# Designing a minibinder for the meprin A MAM domain

The target is the MAM domain of human meprin A subunit beta.

Target sequence: SFMDSCSFELENVCGMIQSSGDNADWQRVSQVPRGPESDHSNMGQCQGSGFFMHFDSSSVNVGATAVLESRTLYPKRGFQCLQFYLYNSGSESDQLNIYIREYSADNVDGNLTLVEEIKEIPTGSWQLYHVTLKVTKKFRVVFEGRKGSGASLGGLSIDDINLSETRCPH

Starting binder: GVDIDELIEEAREVLEASEDKEPFLELIDEQGKEIYRNGTDEEYERYVNLLYKRLGYGYFKSESEYKRFERIADSLMDEVWNR

Predicted starting complex, target first:
Amino acid sequence: SFMDSCSFELENVCGMIQSSGDNADWQRVSQVPRGPESDHSNMGQCQGSGFFMHFDSSSVNVGATAVLESRTLYPKRGFQCLQFYLYNSGSESDQLNIYIREYSADNVDGNLTLVEEIKEIPTGSWQLYHVTLKVTKKFRVVFEGRKGSGASLGGLSIDDINLSETRCPH
Amino acid sequence: GVDIDELIEEAREVLEASEDKEPFLELIDEQGKEIYRNGTDEEYERYVNLLYKRLGYGYFKSESEYKRFERIADSLMDEVWNR
Repeated sequence: SFMDSCSFELENVCGMIQSSGDNADWQRVSQVPRGPESDHSNMGQCQGSGFFMHFDSSSVNVGATAVLESRTLYPKRGFQCLQFYLYNSGSESDQLNIYIREYSADNVDGNLTLVEEIKEIPTGSWQLYHVTLKVTKKFRVVFEGRKGSGASLGGLSIDDINLSETRCPH
Repeated sequence: GVDIDELIEEAREVLEASEDKEPFLELIDEQGKEIYRNGTDEEYERYVNLLYKRLGYGYFKSESEYKRFERIADSLMDEVWNR
């Protein structure tokens, strides 16, 4: 039932790619201003150890986005649980959107569907999110950070992505 | 049957033997097609998953090299998925 996971400790970013034409990029980093002291996978390690992906919302215009897209995934059961950790060091108006890009013979570029919009994000710690998916066709998972209208001195960080064909916990 | 672990090890040795990734990419394409024709869907899926887990993560230094690997792996999976 395990499909994929990523702790971002390798430079190839687990085969995830930035979408061409996005306004900004997710950056693979080990620390950021006002961010976590470590990534989630290395909590308790020395400062600056471990890597996570970060969208810097302090340096971009309102409405700017950064898009990180997974490799192609091939479902068997038609239901999945996407799990990841999110740390907001920016504004509460910044948001993380989760999309699914599904492929069919009629649309070789895939069809994007918004699945989850995370707007109210706790501050000061990594927060665990579960997103239920019900995908039956080959697909990619898309993480979009979006700069909100509030002032930001940091941004959105994600780490420890896991995808499995199981039910999400409550 | 086909010994997937031995095929993955063969591919790993080719990948590590040269800075040029082309022989590796050609080998995994050939291995995958052979498994597609002579193996089970389960063996084929296990092969592709091990390519990603054992030979995709950590072996490529650039996005373009990884995209070439991904295209080959996806092409192999598409054949199983579409039958």

All structures and binding outcomes here are computer predictions, not measurements.

## Y44R

Binder Y44, in helix 3, has no steady target contact. Would binding suffer with arginine there?

No, predicted binding improves, and this design becomes the baseline. R44 makes no steady contact either, but hydrogen bonds appear from binder Y52 and G58 to target N12, and from binder K53 to target S5. The benefit seems indirect.

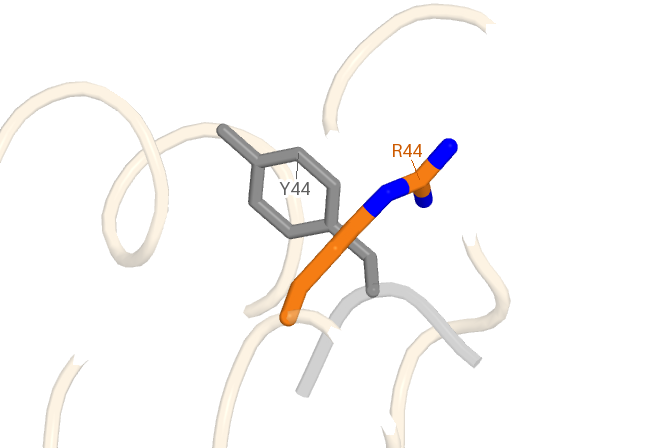
Y44R, with the old side chain gray and the new orange; target residues, otherwise blue, are too distant to appear. Each close-up shows one of several predicted models, with close polar atoms joined by dashes; the text counts only contacts that most of the models share.

## G56S + D78F

Binder loop residue G56 grazes target N12, while D78, in binder helix 4, hydrogen-bonds to target Y74 and forms a salt bridge with target K138. After both changes, how well does the design bind?

Probably far less well. No reliable complex emerges. Losing the carboxylate is a plausible cause, though the serine may contribute.

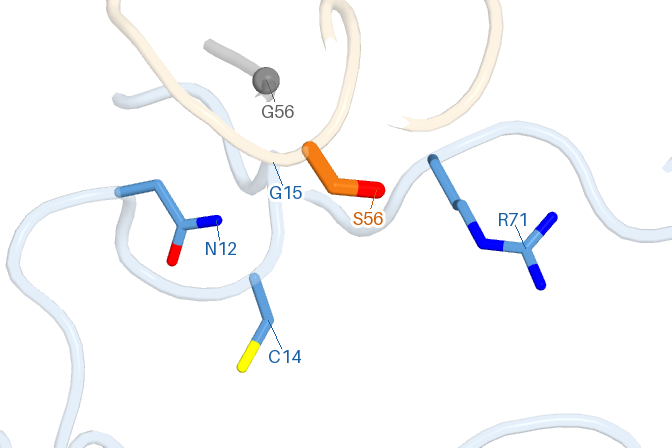
G56S beside target N12, C14, G15 and R71.

## D74S

Binder D74, in helix 4, hydrogen-bonds to target T72. What would you expect from serine?

Expect roughly unchanged binding; the baseline stays. S74 only brushes target T72 and Y74, but binder E70 gains a hydrogen bond to that threonine's backbone, perhaps compensating.

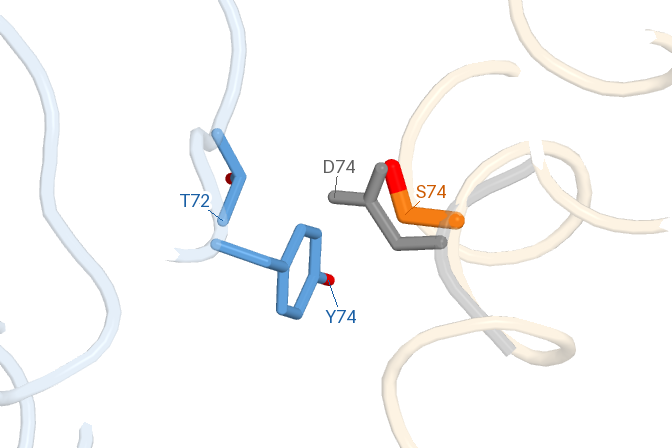
D74S beside target T72 and Y74.

## Y57K

Binder loop residue Y57 rests against target G15, M16 and I17. Is binding weaker or stronger with lysine?

Neither, by prediction, so the baseline stays. K57 merely skims that patch, while binder K53 trades its bond to target S5 for a salt bridge with target D4, possibly offsetting the lost packing.

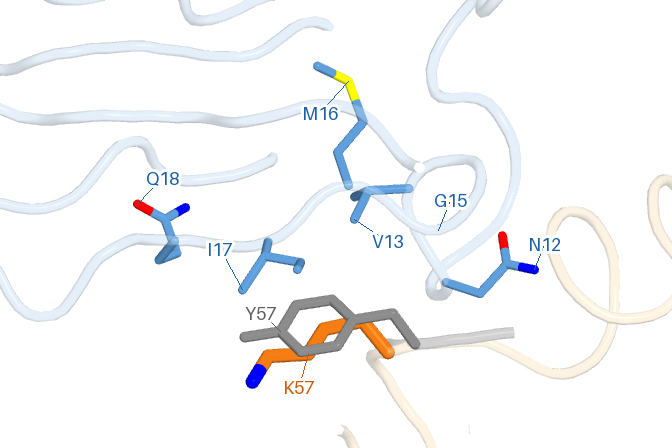
Y57K beside target N12, G15, M16 and I17.

## Y36E + D74N

Binder Y36, in helix 2, has no steady target contact, and binder D74 bonds to target T72. Is the double variant worse than the baseline?

No, it is predicted to be far better and becomes the baseline. E36 makes no steady contact and N74 keeps the hydrogen bond, so contacts do not explain the gain. Neither change can be credited alone.

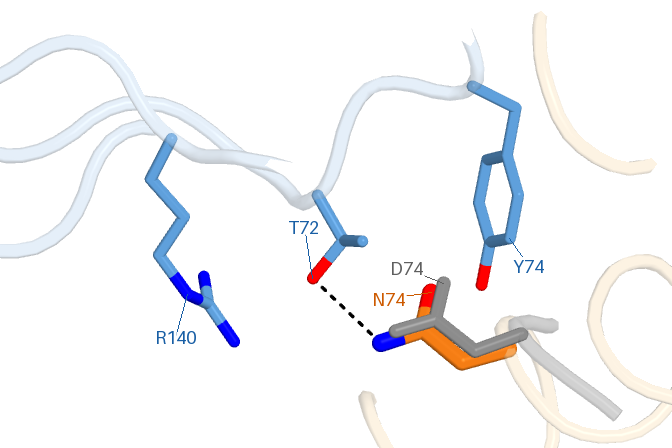
D74N beside target T72, Y74 and R140.

## D78A

Binder D78 engages target Y74 and K138. How does alanine look for binding?

Poor: predicted binding deteriorates sharply, with no dependable placement on the target. A methyl group can form neither the hydrogen bond nor the salt bridge, which likely explains the loss.

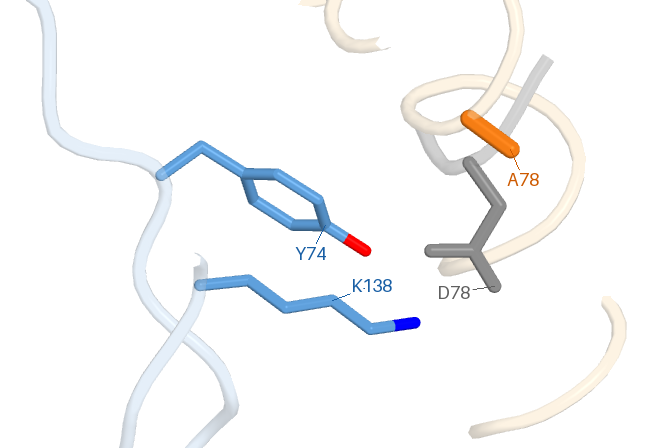
D78A beside target Y74 and K138.

## G58N + D78E

Binder loop residue G58 shares a backbone hydrogen bond with target N12, and binder D78 holds target Y74 and K138. Would binding suffer with both changes?

Yes, in the prediction. N58 bonds to the backbone of target E11 and lies against target E11 and N12. E78 keeps both partners, but binder N74 loses its bond to target T72. Either change could be responsible.

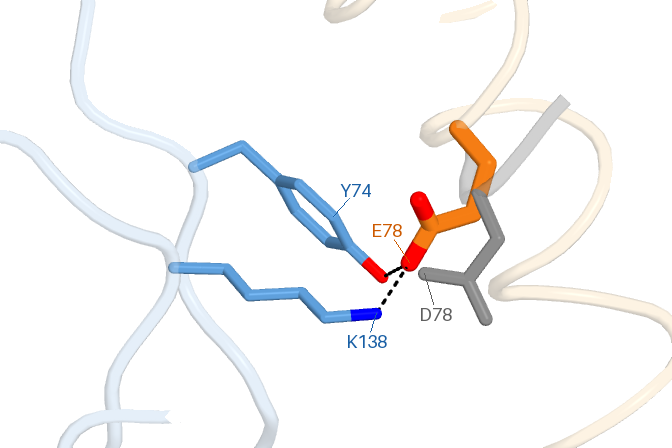
D78E beside target Y74 and K138.

## E22D

Binder E22, in helix 2, has no lasting target contact. After shortening it to aspartate, how well does the design bind?

Probably far less well. D22 has no steady contact either, yet the binder shifts, losing hydrogen bonds to target R71 and N12 while gaining other contacts. Why this mild change moves it is unclear.

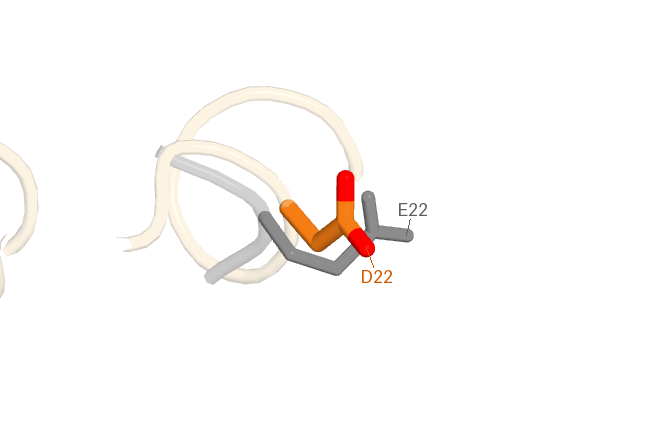
E22D, with the old binder overlaid on the new pose and no target residue nearby.

## F60L

Binder loop residue F60 makes no steady target contact. What would you expect from leucine?

Expect about the same binding, leaving the baseline in place. Contacts rearrange elsewhere, but L60 also stays unengaged, suggesting the interface does not need this ring.

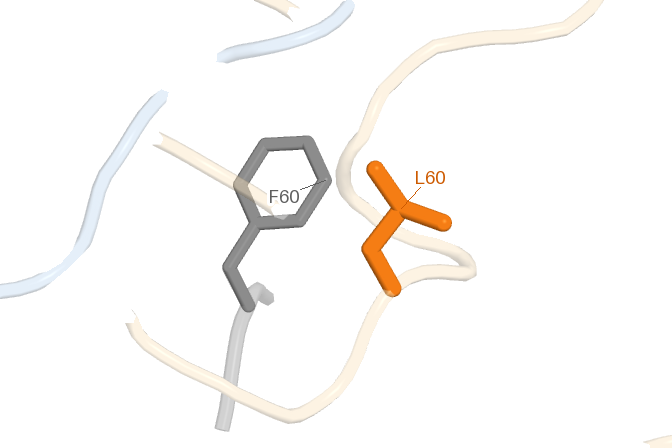
F60L, with the old binder overlaid on the new pose and no target residue in range.

## M77F

Binder M77, in helix 4, lies against target Y74. Is binding weaker or stronger with phenylalanine?

Much weaker, as modelled. F77 still meets that tyrosine, but binder N74 loses its bond to target T72, and binder W81 leaves target P75. The rigid ring may displace neighbours that flexible methionine accommodates.

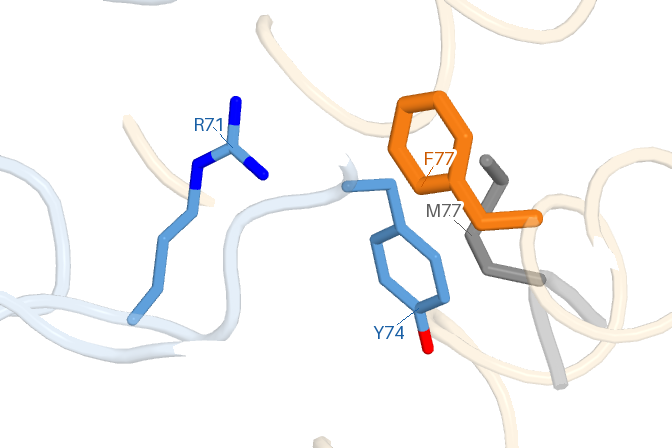
M77F beside target R71 and Y74.

## D78L

Binder D78 makes polar contacts with target Y74 and K138. Is the leucine variant worse than the baseline?

Yes, it is predicted to be far worse, with no convincing bound arrangement. Leucine branches like aspartate but is nonpolar, so shape alone appears insufficient.

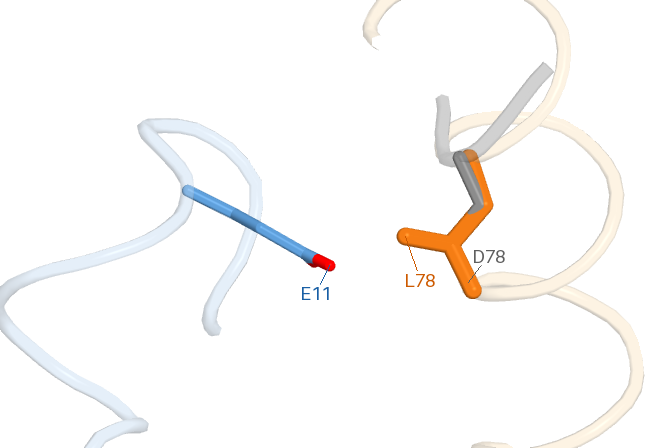
D78L, with the old binder overlaid on the new pose and target E11 shown.

## G58D + D78E

Binder G58 bonds to the backbone of target N12, and binder D78 to target Y74 and K138. How does this pair of changes look?

Unremarkable: predicted binding is about unchanged, and the baseline stays. D58 has no steady contact, while E78 keeps its hydrogen bond and salt bridge. Glutamate can thus be tolerated, hinting that the setback with G58N + D78E depends on the asparagine.

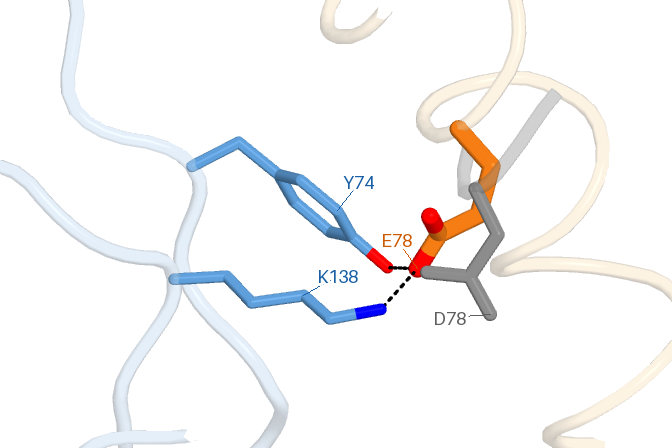
D78E beside target Y74 and K138.

## K53Y

Binder K53, in helix 3, hydrogen-bonds to target S5 and, through its backbone, to target N12. Would binding suffer with tyrosine?

No, it is predicted to hold steady, and the baseline stays. Y53 keeps the backbone bond, hydrogen-bonds to target D4 and the S5 backbone, and rests on target D4 and C14. Positive charge seems dispensable here.

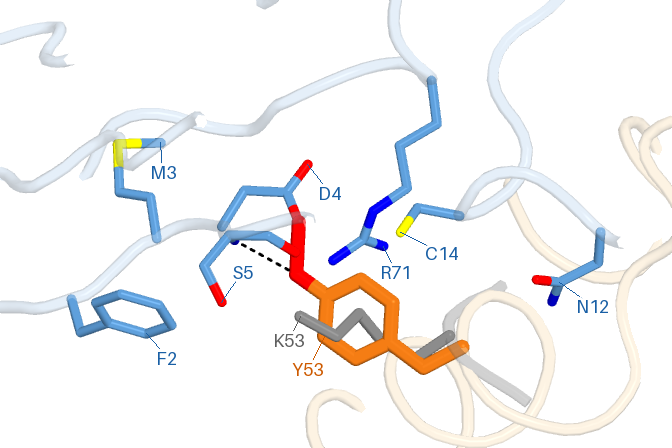
K53Y beside target D4, S5, N12 and C14.

## W81I

Binder W81, in helix 4, covers target Y74, P75, K137 and K138. With isoleucine there, how well does the design bind?

Probably far less well, and its position on the target becomes uncertain. The smaller, branched side chain likely cannot span the surface that tryptophan covers.

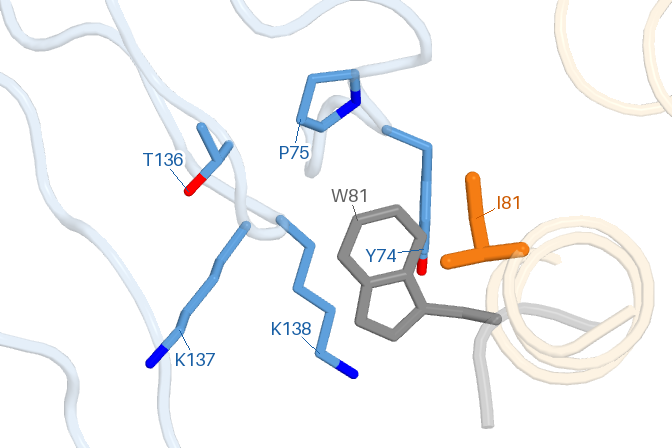
W81I beside target Y74, P75, K137 and K138.

## N49D

Binder N49, in helix 3, hydrogen-bonds to target R71. What would you expect from aspartate?

Expect stronger binding; this design becomes the baseline. D49 forms a salt bridge with target R71, an attraction that apparently outweighs repulsion from nearby target D4.

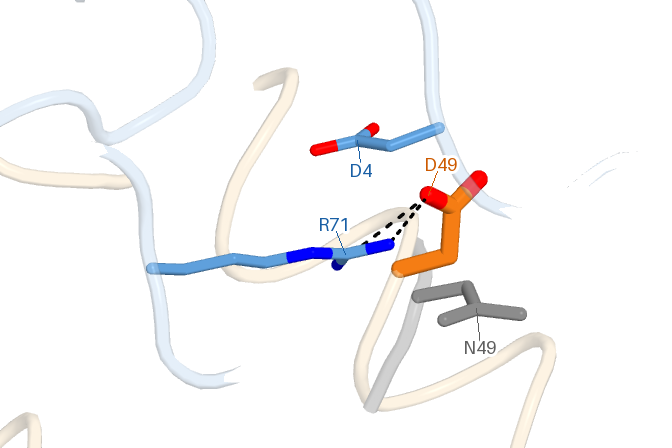
N49D beside target D4 and R71.

## K53P

Binder K53 now forms a salt bridge with target D4, touches target C14 and bonds through its backbone to target N12. Is binding weaker or stronger with proline?

Much weaker, by prediction. P53 keeps only the backbone bond. Given the earlier tolerance of tyrosine, lost side-chain contacts and a strained helix are likelier causes than charge alone.

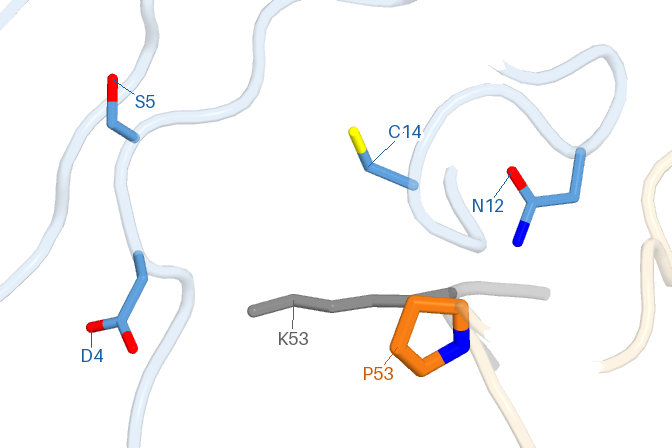
K53P beside target D4, S5, N12 and C14.

## Y66R + I72V

In binder helix 4, Y66 bonds to the backbone of target G15 and leans on target I17, while I72 has no steady target contact. Is this variant worse than the baseline?

Yes, predicted binding is worse. R66 keeps the packing but loses the hydrogen bond, and binder Y57 slips off target G15 and I17. These losses may explain the decline, though I72V could contribute.

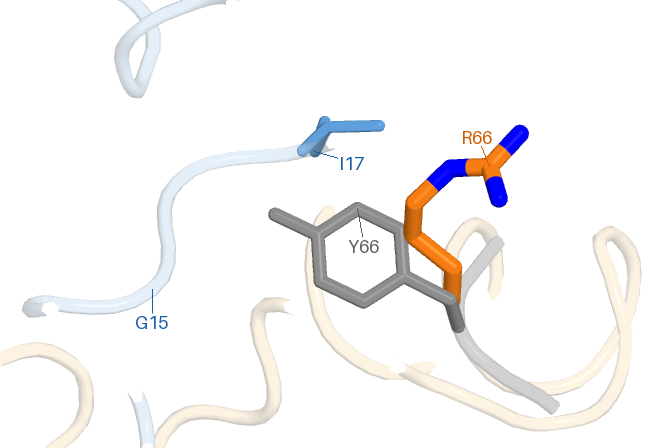
Y66R beside target G15 and I17.

## The resulting design

The best design carries Y36E + Y44R + N49D + D74N. It is predicted to bind far better than the start, with moderate confidence in its interface.

Final sequence: GVDIDELIEEAREVLEASEDKEPFLELIDEQGKEIERNGTDEERERYVDLLYKRLGYGYFKSESEYKRFERIANSLMDEVWNR

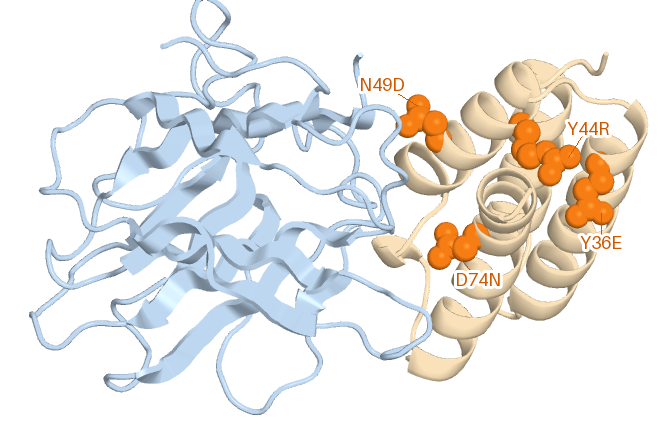
The final complex, with the target pale blue, the binder pale orange and changed side chains as orange spheres.

## What this target wants

The predictions favor a binder whose helix 4 gathers around target Y74, with flexible methionine at 77, an acid at 78 to pair with target K138, and broad tryptophan at 81. They also favor aspartate at binder position 49, facing target R71. Binder E45 and E70 add modelled salt bridges to target K76 and R140, though neither is varied.

Binder N74 and Y66 supply hydrogen bonds, but the evidence for preferring them comes from paired changes. Binder position 53 accepts lysine or tyrosine, and loop positions 57 and 60 tolerate the replacements tried.

The predictions argue against nonpolar residues at binder position 78, phenylalanine at 77, isoleucine at 81 and proline at 53. Positions outside the interface also deserve care: arginine is favored at 44, while aspartate at 22 is strongly disfavored.